# A nanobody against a thioesterase, substitution by substitution

Our starting design is a nanobody that sits against a thioesterase using all three CDR loops and part of its framework.

Target: MTHEPTASGAVDERLSDRGTGELATKMGMEITELSAERAVGSIPVEGNRQPVGLLHGGAYVVLAESLGSMAANVHAGPGRYAVGIELSASHSRSATSGRVTGTCTAIHLGGTLTTHEIVLTDDEGRRCSTVRITNMIRERR

Starting design: QVQLQESGGGLVQPGGSLRLSCAASGSIFSIFLMGWYRQPPGKQREWVATITSNGRANYADSVKGRFAISRDNAKNTVYLQMNDLKPEDTAVYYCNAQTSPEASWGQGTQVTVSS

Computed backbone of the complex, before any changes:
Amino acid sequence: MTHEPTASGAVDERLSDRGTGELATKMGMEITELSAERAVGSIPVEGNRQPVGLLHGGAYVVLAESLGSMAANVHAGPGRYAVGIELSASHSRSATSGRVTGTCTAIHLGGTLTTHEIVLTDDEGRRCSTVRITNMIRERR
Amino acid sequence: QVQLQESGGGLVQPGGSLRLSCAASGSIFSIFLMGWYRQPPGKQREWVATITSNGRANYADSVKGRFAISRDNAKNTVYLQMNDLKPEDTAVYYCNAQTSPEASWGQGTQVTVSS
């Protein structure tokens, strides 16, 4: 958390690591690619563990939802926005250390609905979870 | 709500350079990612580059090594330095700011690379 003052409030602690929203910030989420067709981000296992020490199953879902929703919002473009309406997840392998990476790719980019798949992998590239999310595109106002 | 104002587009010869600027105002505290996208004539909008609030930059393969994204936190402005411009870089360039769950877009600035 930085204490260094900046002119015009351009970069304070809320704009820096905390600008991704409270939950994403608490989870250590990082986003590295973002387009309507593709988004990539990651979370550490550390700090997101379930009681026996594996990455919490819900953590995959939060990362996946974030990626899918942001990609849908890029698709929506000016004057519109995306709202998540359905998500399903199948967890197939545990993650115990390092970071889990989500790779989001578009299945369908429509005028009313979008569908994305998010594949979540460990540091060795092994698939840990598969998520599908549907967003509805809404008009602003 | 975040307002974005783009500038710096224009006509340039192949091999030339341009620097695009995007000034952000309003509820800037919620921005976690800013970026540039472009829409070539008759094509869909495509990603060009993104920069995180702490300065981490990522680029589309087609522009790596030629384009550089940067930010000036004192001015709440993100820049896209475009070098070695090619005709295929001709497009309307849009600035984007991501706030969860929404995004804000600039109005777009035309870049035309023509000999």

We number each chain sequentially, without an antibody scheme. The binder's Phe32 rests on the target's helical Thr20 and Met70, while framework Tyr37 and Trp105 cover target Val74. Binder Trp47 and Asn58 lie along a target strand, at Glu33 and Thr32 respectively. Salt bridges join binder Arg56 to target Glu30, and binder Glu102 to target Arg140.

Every structure and every effect on binding here comes from computation, not from experiment.

## 1. F29S

With F29S, in CDR1, the nanobody is predicted to bind worse. Phe29 only grazes the target's Asp12, Arg14 and Leu15, yet the serine variant cannot be placed reliably. Such light contacts hardly explain the loss. The starting design remains our baseline, the design to beat.

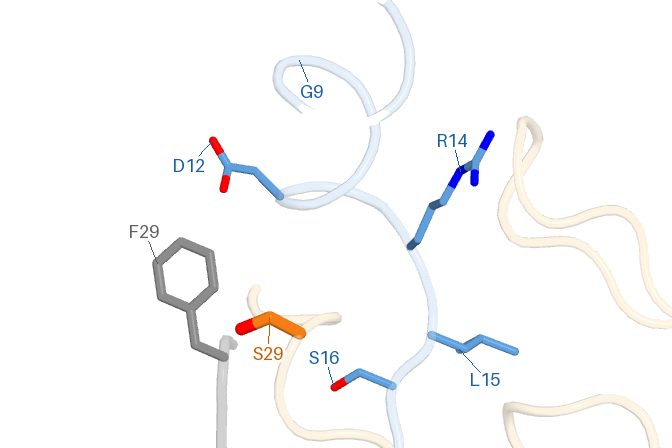
F29S near target Asp12, Arg14 and Leu15, with the old side chain gray, the new one orange and target residues blue. Here and below, any dashes link polar atoms that lie close in one sampled model; the text goes by what most predictions agree on, which may be fewer bonds.

## 2. L33V/A103R

The pair L33V/A103R is predicted to impair binding severely. In the baseline, CDR1's Leu33 brushes target Ile31 and Leu34, and CDR3's Ala103 brushes target Arg140. The variant's position is uncertain. A shortened hydrophobic side chain or repulsion between arginines could be responsible, and we keep neither substitution.

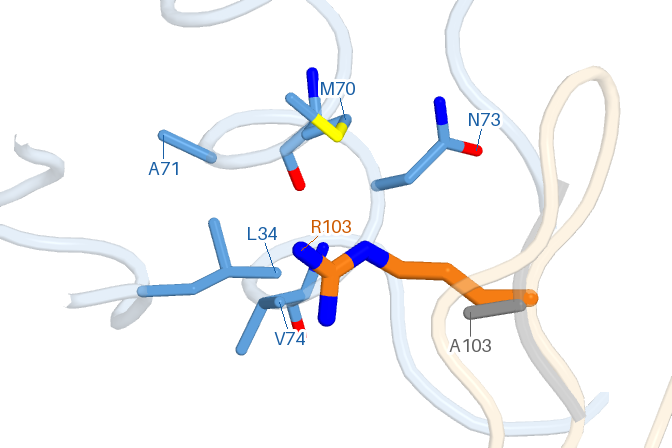
A103R overlaid on the earlier pose, with target Met70, Asn73 and Val74.

## 3. R56E/Q98F

R56E/Q98F is expected to be a stronger binder. In CDR3, Gln98 scarcely reaches the target's Leu34, Met70 and Val74, whereas phenylalanine packs against all three as the nanobody shifts. In CDR2, Glu56 replaces the salt bridge to target Glu30 with a like charge. Plausibly, covering the hydrophobic patch outweighs that repulsion, although the substitutions are not separated here. Both enter the baseline.

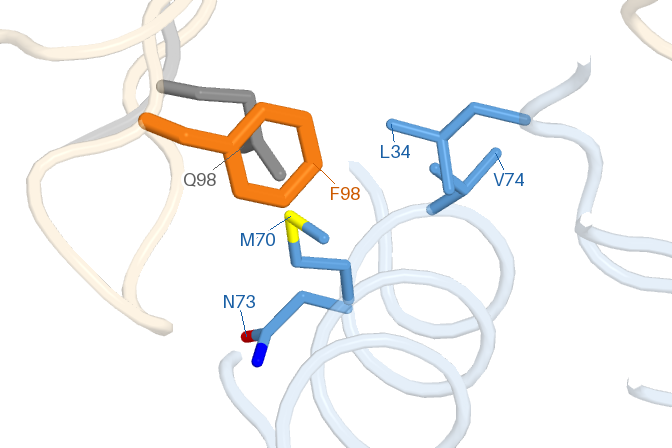
Q98F with target Leu34, Met70, Asn73 and Val74.

## 4. F29L/F98S

Next comes F29L/F98S, which is predicted to bind far worse. It removes one ring from target Glu13 and another from target Leu34, Met70 and Val74, and no dependable arrangement emerges. Small, polar serine seems ill suited to that patch, but Leu29 may share the blame. The baseline stands.

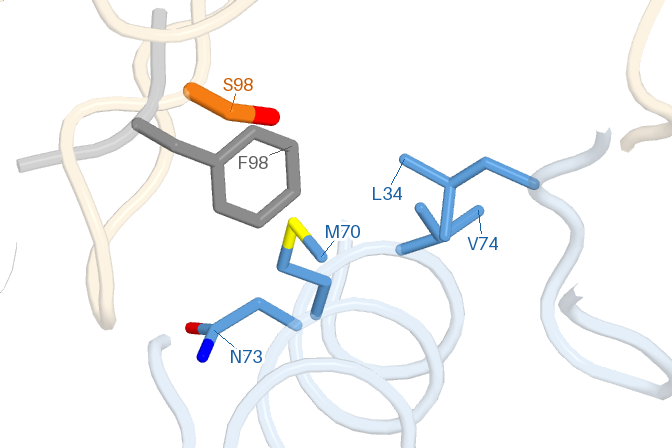
F98S with target Leu34, Met70, Asn73 and Val74.

## 5. T50V

T50V, in CDR2, is predicted to improve binding. Swapping a hydroxyl for a methyl leaves the same faint contact with target Ile31, though a nonpolar group may suit that neighbor better. The new contacts appear in CDR1: Ile28 meets target Leu15, Phe29 meets target Thr20, and Ser30 makes a backbone hydrogen bond to that threonine. We carry Val50 forward.

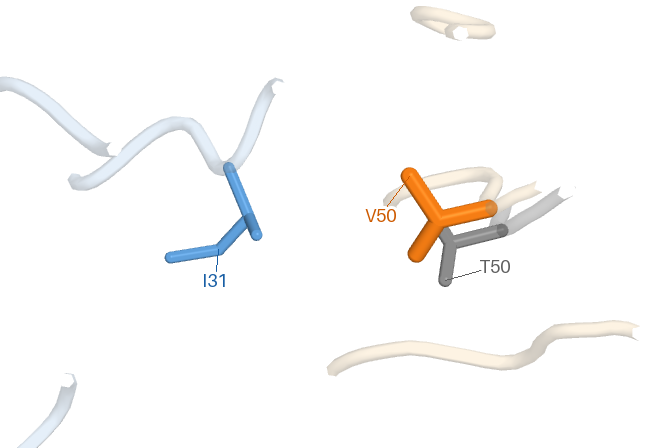
T50V beside target Ile31.

## 6. F98L

F98L is expected to make a much weaker binder. The baseline's Phe98 spans target Leu34, Met70, Asn73 and Val74; with leucine, the model finds no convincing placement. Because this substitution comes alone, we can infer that being hydrophobic is not enough, and that the ring's size or flat shape probably matters. Phe98 stays.

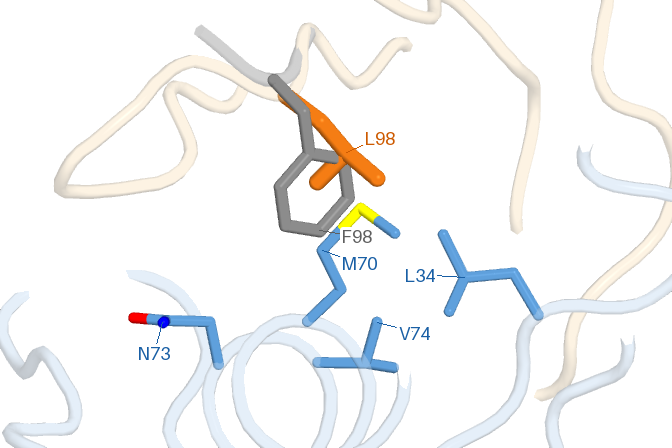
F98L overlaid on the earlier pose, with target Leu34, Met70, Asn73 and Val74.

## 7. N58D

In CDR2, N58D is predicted to impair binding sharply. Asn58 hydrogen-bonds to the backbone of target Ile31 and leans on target Thr32, while the variant's contacts cannot be trusted. Aspartate has a similar shape but no side-chain hydrogen-bond donor, and its charge may be unwelcome beside a target strand bearing Glu30 and Glu33. We set it aside.

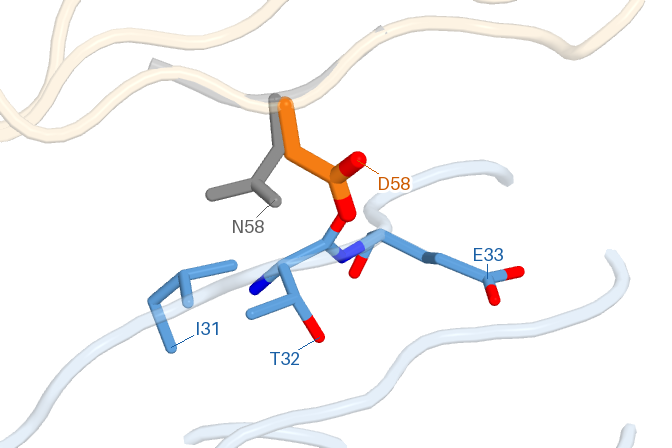
N58D overlaid on the earlier pose, with target Ile31, Thr32 and Glu33.

## 8. N58G

At the same position, N58G is predicted to bind better. Glycine gives up the hydrogen bond and only skims target Thr32, but the nanobody resettles. Its Leu33, Val50 and Thr52 gain packing against target Met70, Thr32 and Glu30 respectively, while its Ile28 and Phe29 lose contacts along target residues 12 to 14.

So the hydrogen bond is dispensable, which points toward charge as aspartate's problem. Removing the side chain may let CDR2 fit the strand more closely. Gly58 joins the baseline.

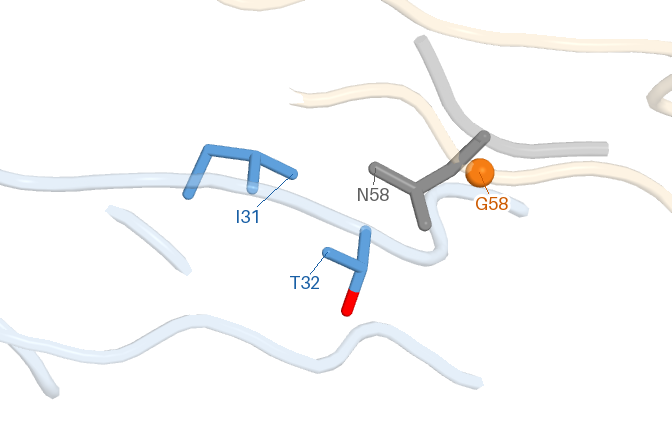
N58G beside target Ile31 and Thr32.

## 9. L33I

The L33I variant is expected to be a far weaker binder. Leucine touches target Ile31 and Met70; isoleucine keeps only Met70. Next door, binder Phe32 loses target Ala24, Met29 and Ile31, and new contacts from the binder's own Ile31 and Val50 do not compensate. Branching nearer the backbone may disturb how CDR1 sits. We retain leucine.

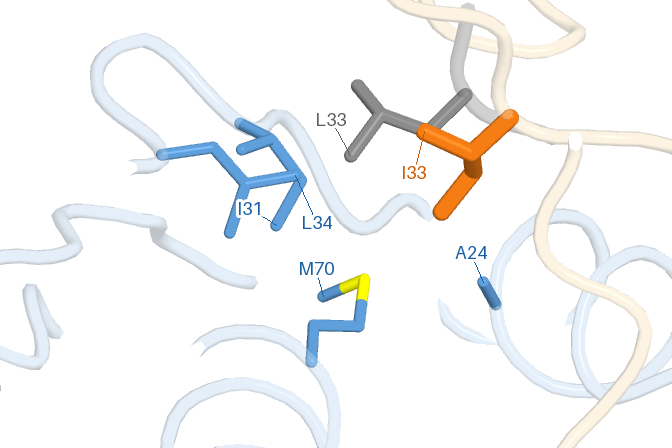
L33I with target Ala24, Ile31, Leu34 and Met70.

## 10. G58E/Y59F

With G58E/Y59F, the design is predicted to bind much worse. Both original residues lightly touch target Thr32, and the variant has no well-defined position. Glutamate returns bulk and negative charge to the acidic strand's vicinity, echoing N58D, though losing tyrosine's hydroxyl could also matter. Neither is kept.

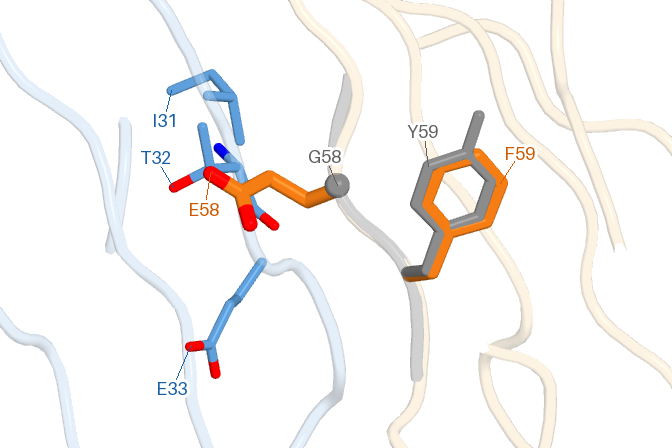
G58E/Y59F overlaid on the earlier pose, with target Ile31, Thr32 and Glu33.

## 11. V50T/E102G

Together, V50T/E102G are predicted to impair binding greatly. Thr50 loses valine's packing against target Thr32. In CDR3, Gly102 loses both the packing against target Tyr81 and the salt bridge to target Arg140. The nanobody moves, its Phe32 trading target Ala24, Met29 and Ile31 for Thr20 and Met70. Either substitution could drive this, and the baseline is unchanged.

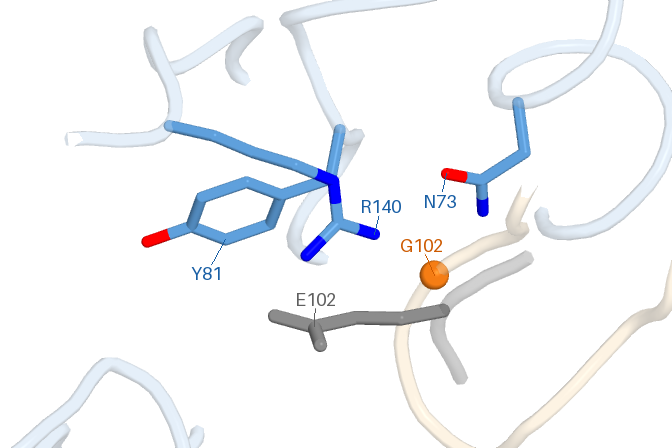
E102G with target Asn73, Tyr81 and Arg140.

## 12. E56R/S100G

E56R/S100G is expected to give a stronger binder. Arg56 packs against target Glu30 and Thr32 as glutamate does, but restores the salt bridge to Glu30. In CDR3, position 100 stays in marginal contact with target Gly21, and elsewhere binder Phe32 gains target Met70. Charge complementarity is the natural explanation, although glycine's flexibility may contribute. Both go forward.

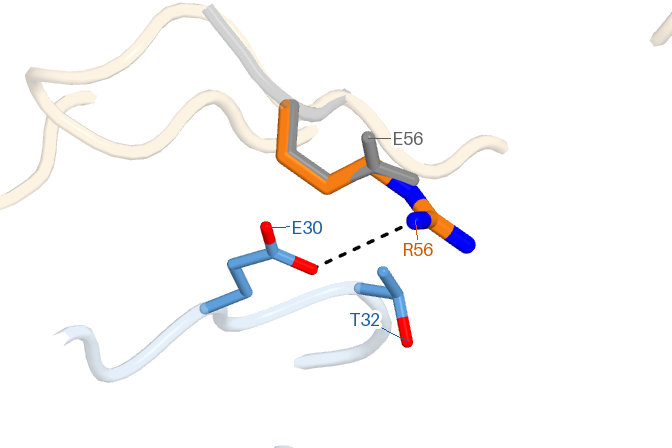
E56R beside target Glu30 and Thr32.

## 13. L33T/V50E

L33T/V50E is predicted to bind far worse. In the baseline, Leu33 contacts target Ile31 and Met70, and Val50 lies along target Ile31, Thr32 and Glu33. The variant cannot be positioned with confidence. Both substitutions put polar groups where nonpolar ones pack, and burying an acid near target Glu33 is probably costly. We discard the pair.

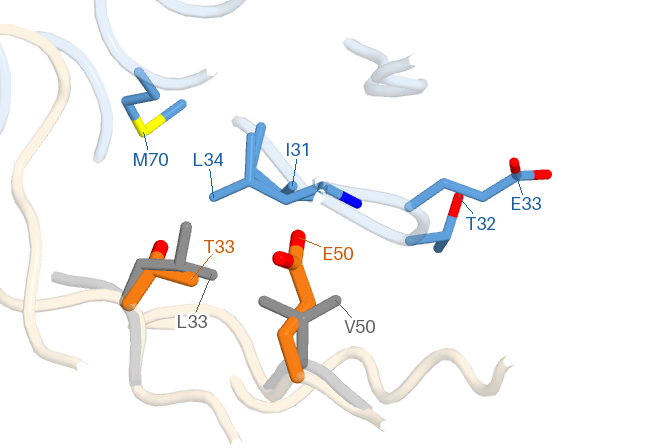
L33T/V50E overlaid on the earlier pose, with target Ile31, Thr32, Glu33 and Met70.

## 14. L33F/E102S

Combining L33F/E102S yields what is expected to be a much weaker binder. Phe33 keeps leucine's partners and adds target Met29, but binder Phe32 loses target Ile31 and Met70, perhaps crowded by the new ring. Ser102 lets go of target Tyr81 and Arg140. Gains elsewhere do not make up the difference, and we cannot divide the blame. The baseline holds.

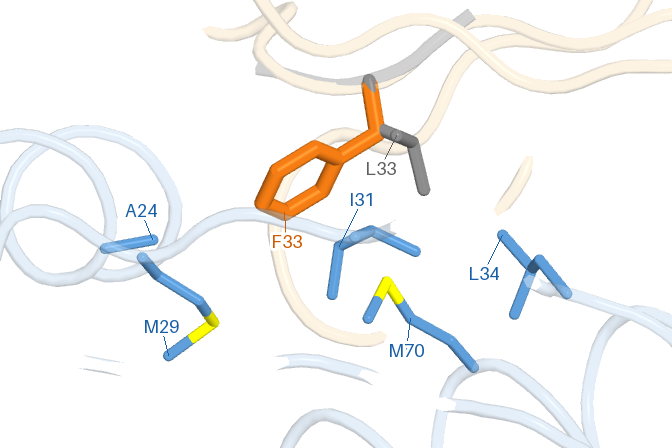
L33F with target Met29, Ile31 and Met70.

## 15. E102W

E102W is predicted to leave binding about the same. Tryptophan gives up the salt bridge to target Arg140, but keeps target Tyr81 and adds Val83. Binder Phe98 gains target Val74, while binder Phe32 and Leu33 lose target Met70. Added packing may offset the missing salt bridge. With no clear gain, Glu102 stays.

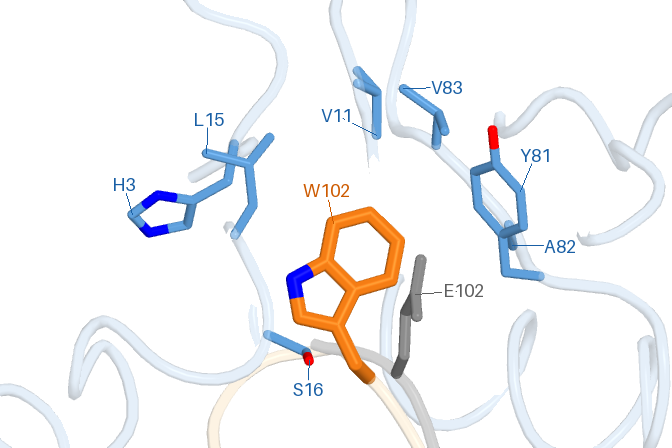
E102W with target Tyr81, Ala82 and Val83.

## What this target wants

The best design is variant 12, which is predicted to bind far better than the start and has a confidently modelled interface. It carries T50V/N58G/Q98F/S100G, with position 56 back at arginine.

Final design: QVQLQESGGGLVQPGGSLRLSCAASGSIFSIFLMGWYRQPPGKQREWVAVITSNGRAGYADSVKGRFAISRDNAKNTVYLQMNDLKPEDTAVYYCNAFTGPEASWGQGTQVTVSS

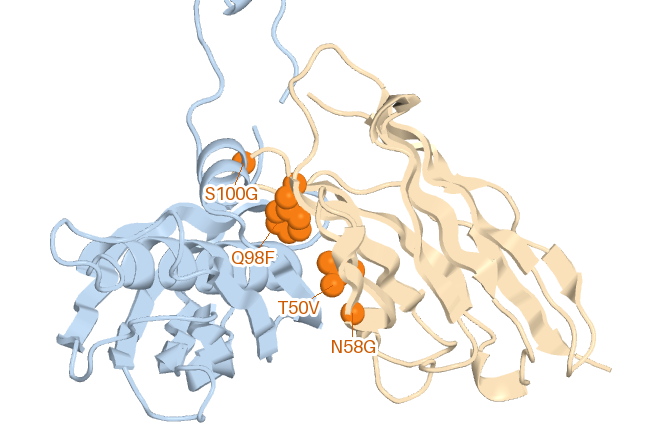
The final complex, with the target pale blue, the binder pale orange and side chains that differ from the start as orange spheres.

The predictions favor a closely fitted hydrophobic center over the target's Ile31, Leu34 and Met70. The binder supplies phenylalanine at 98, leucine at 33 and valine at 50. Its Phe32 and framework Tyr37, Trp47 and Trp105 also carry the interface, although no variant tests them.

Along the target's acidic strand, the predictions favor glycine at binder position 58 and, less directly, arginine at 56. At binder position 102, glutamate and tryptophan do about equally well, suggesting that reaching target Tyr81 may matter more than charge. Binder Gly100 is never tested alone.

They argue against acids at binder position 58 and probably 50, against losing the rings at 29 or 98, and against reshaping Leu33, even into its isomer. Small side chains at 102 also look risky, though we see them only alongside other substitutions.